# Shaping a minibinder against a Crp-type protein

The target is an HTH crp-type domain-containing protein from Eubacterium, possibly a single domain of it. Its site combines a largely hydrophobic helix face with neighboring strands, loops and polar side chains.

Target sequence: MHLQYYFGDDFKQFEEYLSSIEHTVFECKKDTPLSGVGAPLDKEYYVLEGMIRTSFIHESGHIKAFAFYGPYTFAPLYYPGDYKIESSLIFTADTDLKALAFDRKLLGRYLNKNPELNQAMYDAYMRLVVLLIEDNINQLFSTGLEKISHFLYSAVTNSNNPVVLISQDDLANFVGMNRANVAKYLKQLREEKIIETARNRIIVKNIKKLQEYSQYTG

Starting minibinder, 94 residues: KKKIKKKLSNKEAKKEIKKYLKKALKYAEKHGNPQLEDAIKKLLILVDLDFDFSGFDFSGFDLDMDPDDPTFEQNVVFFFVHLLLFIKLQQIAQ

The predicted pose of the binder on its target:
């Protein structure tokens, strides 16, 4: 079982080291914005408690959530100064958040001095590349049913909990689909007894059948 | 001032991106990196699709970097993320 939209634990073995180098302790409430739209991030956050959500936001106001960053990983991943990688993403606290905040340039110097940490950062970047490829392909070629089923399957397996706490409006934004189509596909899954729906939640009843719908050949 | 970003047509931008991806593919094949190889092959497919790359920002990337440079692979991976985010934004705009 793979967590395609969830990052966690990638840097846990480095926590003692990260705590020993220059940082600040950063705390904020759910829904606090962590970056400005279109600006490079000056900070790297190593999550201790809670979760950071990344989203694309289009000029038209359409929003698509991309990924979640849980404890013991960095959001954003480190990049050298001249790249504008994160200018396309918005980072927001998805929960109450506690993190170590690092100055980006300072963290870069520590990465240059620590080959194991630098390798871990590269490996995390490669996982991000794979995720972005799969996300782009899924958006282009997957049916609406496959997109919804993939989201629900990933949420259940990531949480090890059959209850997915999400509104249908948020689900629509996440999978890049209008609300009417979301309702249509959820109705189909309900009629097949794969899920039940309630206010702000979806309960997965048949994970095996959901998995069959969620898989596409990449 | 002549080092200001070049403005490329869609066809010209795609050509430059594909040239760099093919250079990275040769690197991945030579070093026996099947994960990187697979990623590049998928990127080549995505670039051939009907997206408009005329707004793609090449600044900050050295597309002529020597593959023997010890930072080459890392810079390739940074370019991939940049490219994938650009493609994603076009899909959202649709």
């Amino acid at each position: 079982m793979h967590l395609q939209y969830y990052f966690g634990d990638d840097f846990k073995q480095f926590e003692e080291y990260l705590s020993s180098i220059e940082h600040t302790v950063f705390e904020c409430k759910k829904d606090t914005p962590l970056s400005g739209v279109g600006a490079p991030l000056d900070k790297e956050y190593y999550v201790l408690e809670g979760m950071i959500r990344t989203s694309f936001i289009h000029e038209s106001g359409h929003i698509k959530a991309f990924a979640f960053y849980g404890p013991y990983t960095f959001a954003p991943l480190y990049y050298p100064g001249d790249y504008k990688i994160e200018s396309s993403l918005i980072f927001t606290a998805d929960t109450d958040l506690k993190a170590l905040a690092f100055d980006r340039k300072l963290l870069g110097r520590y990465l240059n001095k620590n080959p194991e940490l630098n390798q871990a950062m590269y490996d995390a970047y490669m996982r991000l590349v794979v995720l972005l490829i799969e996300d782009n392909i899924n958006q282009l070629f997957s049916t609406g049913l496959e997109k919804i089923s993939h989201f629900l399957y990933s949420a259940v397996t990531n949480s090890n909990n059959p209850v997915v706490l999400i509104s249908q409006d948020d689900l629509a934004n996440f999978v890049g689909m209008n609300r009417a189509n979301v309702a249509k596909y959820l109705k189909q899954l309900r009629e097949e007894k794969i899920i039940e729906t309630a206010r702000n939640r979806i309960i997965v009843k048949n994970i095996k059948k959901l998995q069959e719908y969620s898989q596409y050949t990449g | 001032k002549k080092k200001i970003k070049k403005k490329l047509s869609n066809k010209e931008a795609k050509k430059e991106i594909k040239k760099y991806l093919k250079k990275a593919l040769k690197y991945a094949e030579k070093h026996g990196n099947p994960q990187l190889e697979d990623a590049i092959k998928k990127l080549l497919i995505l670039v051939d699709l009907d997206f408009d790359f005329s707004g793609f920002d090449f600044s900050g990337f050295d597309l002529d970097m020597d593959p023997d440079d010890p930072t080459f692979e890392q810079n390739v991976v940074f370019f991939f993320v940049h490219l994938l985010l650009f493609i994603k934004l076009q899909q959202i705009a649709q």

Binding was never measured here; every structure and outcome is a computed prediction. Each trial makes substitutions in the working design, the best binder so far.

## The third helix and its surroundings

Binder Val81 rests against target Ile85, Tyr125, Leu128 and Leu132, and binder Ala93 against target His58. What happens with V81W and A93L?

Result: A predicted loss. Trp81 hydrogen-bonds to target Glu86, but binder Leu84 and Lys88 lose hydrogen bonds, and Leu93 only grazes His58. The bulky indole may shift the helix.

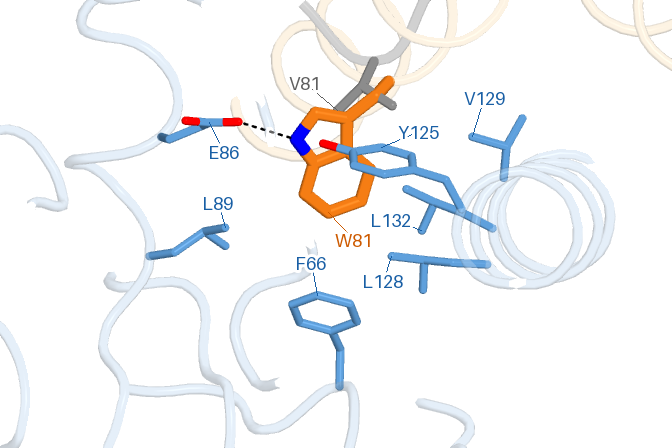
V81W near target Glu86, Tyr125 and Leu132, with the old side chain gray, the new orange and target residues blue. Only one of the repeated predictions is pictured each time, with dashes for its possible hydrogen bonds; the description keeps to bonds found in a majority of the models.

Binder Phe61 touches target Tyr83, while binder Glu73 hydrogen-bonds to target Tyr122. How do F61Y and E73W fare?

Result: The variant is predicted to bind worse. Both rings keep the original partners, but the hydrogen bond disappears, which may contribute.

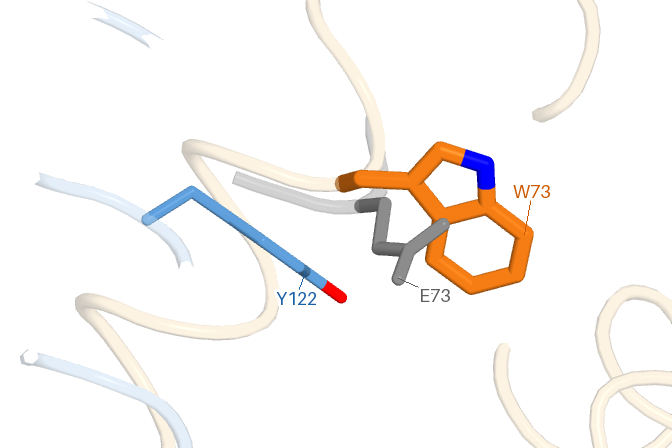
E73W beside target Tyr122.

Binder Leu46 hardly reaches the target, whereas Leu85 nestles among target Phe56, Ile85, Leu89 and Leu132. What do L46M and L85M change?

Result: A weaker binder is expected. Met46 reaches target Ile133, Asn136 and Ile137, and Met85 keeps its neighbors. However, hydrogen bonds to target Gln139 and the Asn136 backbone vanish elsewhere, perhaps because the longer chains disturb the fit.

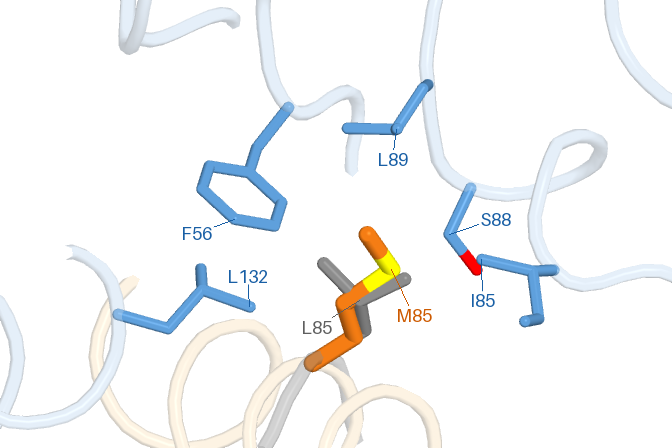
L85M among target Phe56, Ile85, Leu89 and Leu132.

Binder Lys88 forms a salt bridge with target Asp135 and hydrogen-bonds to Gln139, yet lies near the target's positive Lys64. What follows from K88T, with F61M at the target Tyr83 contact?

Result: Predicted binding holds about steady, and neither substitution is kept. Met61 still touches Tyr83, while Thr88 contacts target Phe56 and hydrogen-bonds to Asn136. Relief from charge repulsion may offset the lost polar contacts.

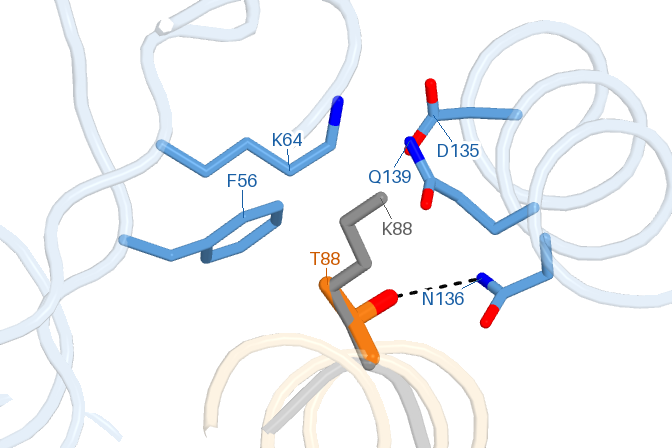
K88T near target Phe56, Lys64, Asp135 and Asn136.

What if that same lysine undergoes K88L, while F80S replaces the binder ring lying against target Val129?

Result: A predicted gain, and both substitutions enter the working design. Ser80 still touches Val129, and Leu88 fits against target Phe56, Lys64, Asp135 and Asn136. Leucine plausibly removes the repulsion while filling more space than threonine, although Ser80 may share the credit.

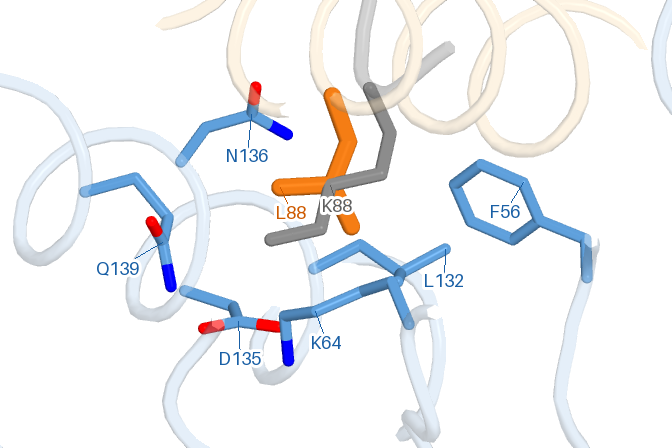
K88L near target Phe56, Lys64, Asp135 and Asn136.

Binder Glu73 hydrogen-bonds to target Tyr122, and binder Gln91 to target Asn136 and Leu140. How do E73F and Q91W compare?

Result: This pair is predicted to bind worse. Phe73 leaves Tyr122 for target Met126. Trp91 keeps a hydrogen bond to Asn136 but loses those to the target backbone. Aromatic packing apparently does not repay the polar losses.

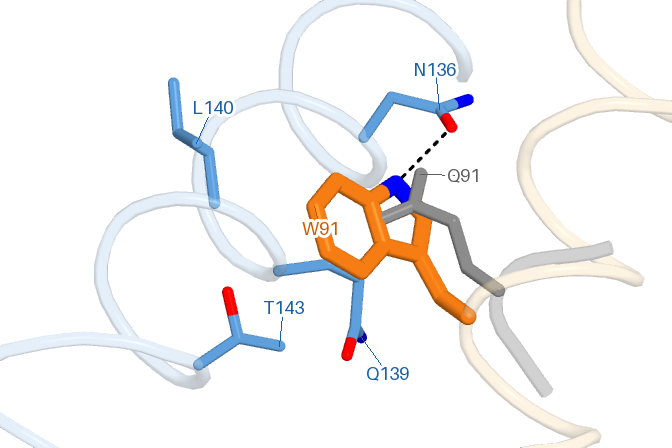
Q91W beside target Asn136, Gln139 and Leu140.

## The target's helix face and adjoining strands

Binder Leu84 sits against target Val129, Leu132 and Ile133, and binder Leu89 against target Phe56 and His58. What comes of L84F with L89T?

Result: A large predicted loss. Phe84 contacts Leu132, Ile133 and Asn136 but loses Val129 and a backbone hydrogen bond, while Thr89 scarcely reaches its partners. Crowding at one position and underfilling at the other could both matter.

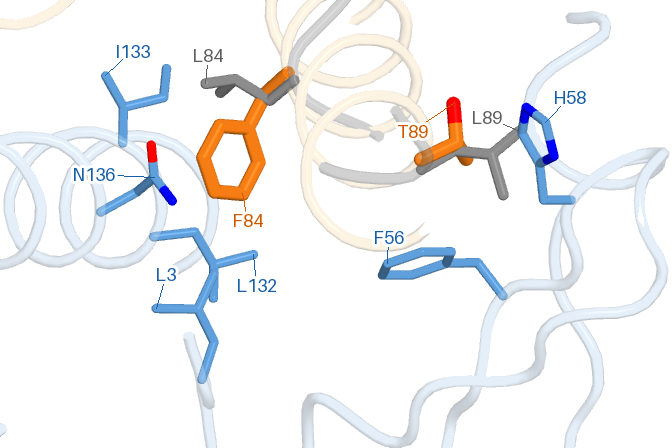
L84F and L89T near target Phe56, His58, Leu132 and Ile133, with the old binder overlaid on the new pose.

Binder Gln35 touches target Met126, and binder Ile87 touches target Asn136. Where do Q35V and I87Y lead?

Result: A much weaker binder is expected. Both contacts survive, but binder Leu84 loses its backbone hydrogen bond, and Leu88 parts from target Lys64 and Asp135. Tyrosine may wedge the surfaces apart, or valine may suit its helix poorly.

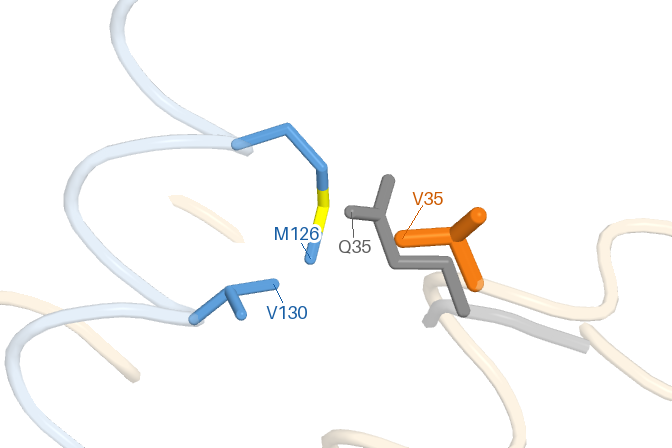
Q35V near target Met126 and Val130.

Binder Leu46 now meets target Asn136, and binder Ile92 covers target Phe56, His58 and Lys64. What about L46I and I92D?

Result: The design is predicted to bind far worse. Ile46 makes little contact. Asp92 forms a salt bridge with Lys64 but leaves Phe56 and His58, and binder Leu88 also loses contacts. A charge pair seems a poor exchange for hydrophobic cover.

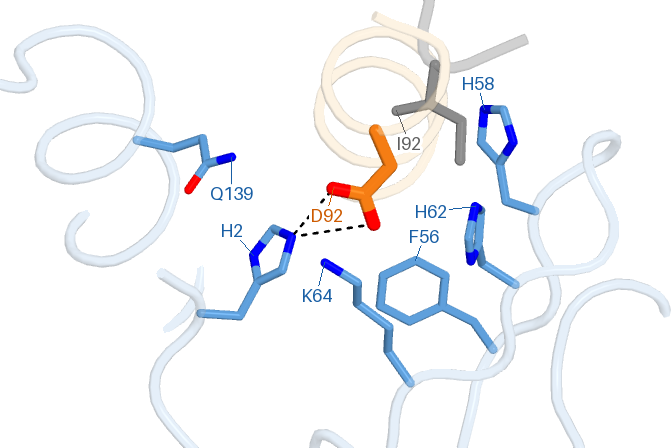
I92D near target Phe56, His58 and Lys64.

Binder Ala39 skims target Met126, Val129 and Ile133, close to where binder Leu84 sits. What is the effect of A39V and L84Y?

Result: The predicted loss is large. The binder cannot be placed reliably, so contacts offer no explanation. As with Phe84, excess bulk is a possibility.

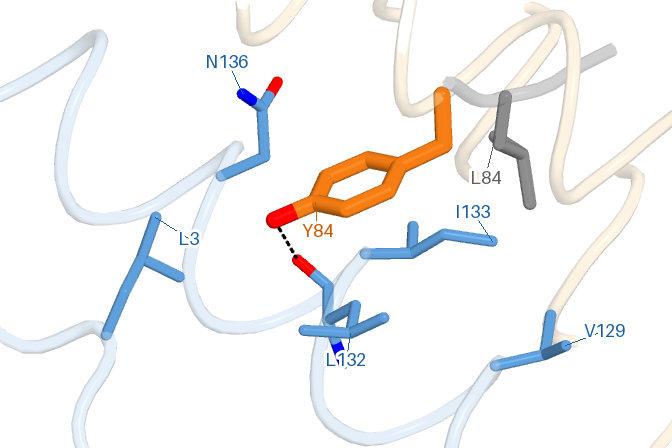
L84Y with target Val129, Leu132, Ile133 and Asn136.

## Around the target's tyrosines

Binder Phe56 has no consistent target partner, while Val81 now touches target Tyr125 and Leu128. How do F56N and V81M perform?

Result: A loss is predicted, despite a new salt bridge from binder Asp57 to target Lys84. Met81 keeps the same partners and Asn56 gains none, so the contacts leave this unexplained.

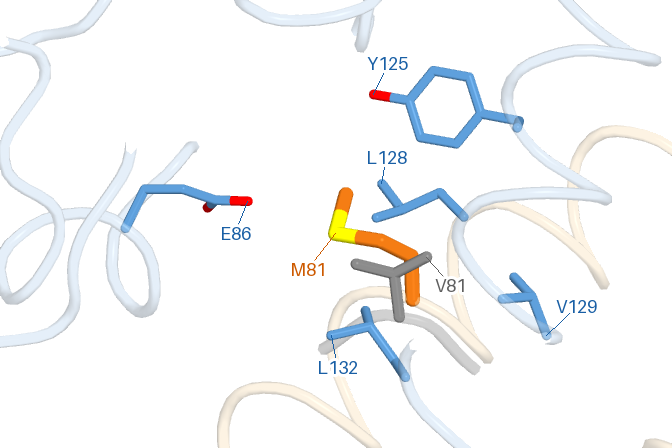
V81M near target Tyr125 and Leu128.

Binder Leu36 leans on target Met126, and binder Glu73 bonds to target Tyr122. What do L36A and E73K do?

Result: Little change is predicted, and the working design stays. Ala36 makes only glancing contact, while Lys73 touches Tyr122 and hydrogen-bonds to target Gln119. Hydrogen bonding may matter more here than the sign of the charge.

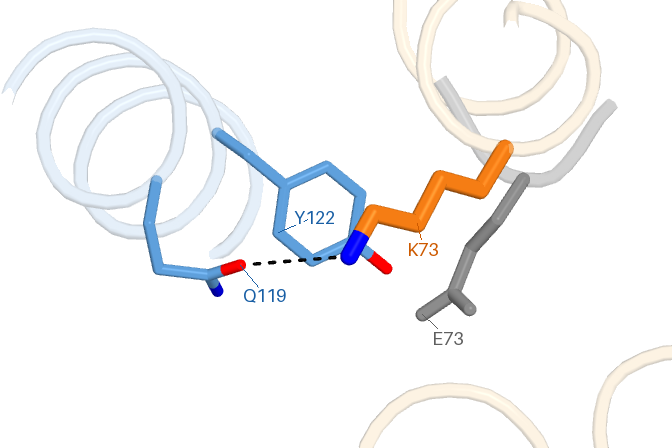
E73K beside target Gln119 and Tyr122.

Binder Val81 contacts target Tyr125 and Leu128, and binder Leu85 contacts target Phe56, Phe66 and Leu132. What happens with V81I and L85K?

Result: A large predicted gain, and both are carried forward. Ile81 adds target Val129, while Lys85 lies along target Phe56 and Ile85 and hydrogen-bonds to Ser88. Compact, branched isoleucine may fit where tryptophan and methionine do not, and lysine offers a polar tip that leucine and methionine lack. Their separate contributions are unknown.

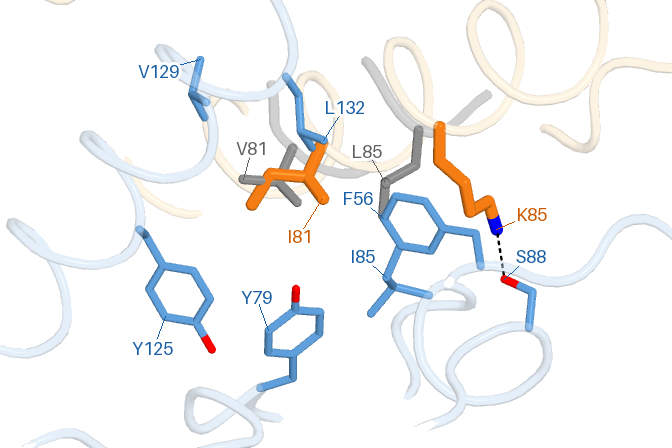
V81I and L85K near target Phe56, Ile85, Ser88, Tyr125 and Val129.

Binder Phe61 meets target Tyr83, and binder Ile87 meets target Asn136. How does the design respond to F61I and I87L?

Result: Predicted binding is about the same, so neither is adopted. Ile61 loses steady contact and Leu87 only brushes Asn136, suggesting that both contacts are peripheral.

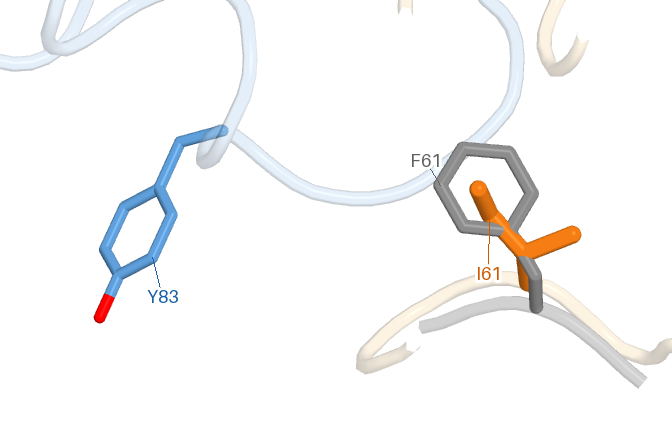
F61I near target Tyr83.

Binder Gln35 touches target Met126, while binder Phe78 lies among target Tyr79, Pro80, Tyr83 and Tyr125. What do Q35R and F78H bring?

Result: A comparable binder is expected, and the working design stands. Arg35 retains Met126, and His78 keeps only Tyr79 and Tyr125. Added packing by binder Ile81 and Leu88 may compensate.

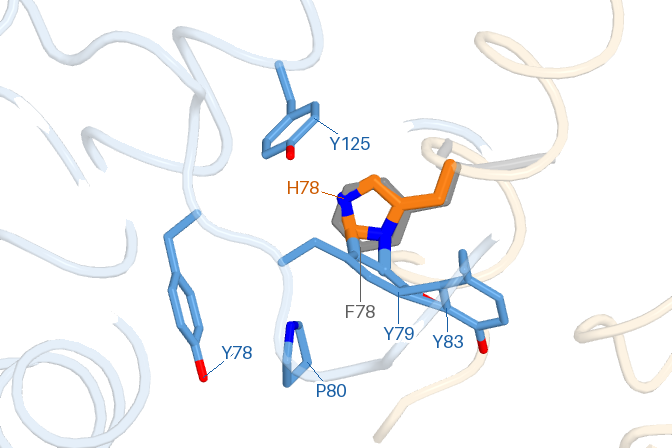
F78H among target Tyr79, Pro80, Tyr83 and Tyr125.

## The whole interface

The best design carries F80S, V81I, L85K and K88L. Its interface is confidently modelled, and it is predicted to bind far better than the start.

Final sequence: KKKIKKKLSNKEAKKEIKKYLKKALKYAEKHGNPQLEDAIKKLLILVDLDFDFSGFDFSGFDLDMDPDDPTFEQNVVFFSIHLLKFILLQQIAQ

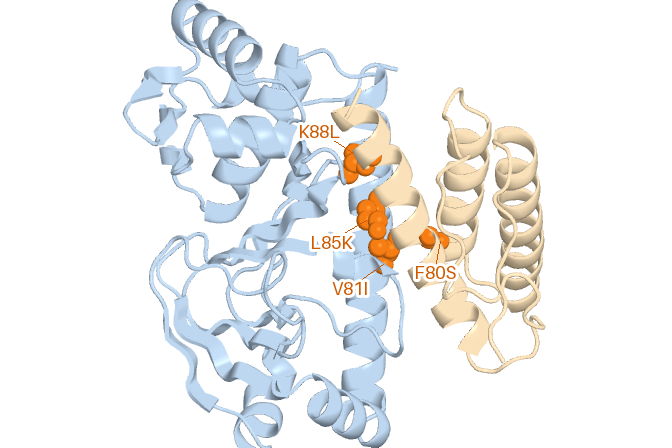
The final complex, with the target pale blue, the binder pale orange and side chains that differ from the start as orange spheres.

The predictions favor an interface carried by the binder's third helix, with branched aliphatic side chains at 81, 84, 88, 89 and 92. They also favor a long, polar-tipped residue at 85, reaching target Ser88, and hydrogen-bonding groups at binder positions 73 and 91. Serine suffices at 80.

Since all substitutions come in pairs, the cautions are tentative. The predictions disfavor aromatic rings at binder positions 73, 81, 84, 87 and 91, short polar residues at 89 and 92, and possibly a positive charge at 88, beside target Lys64.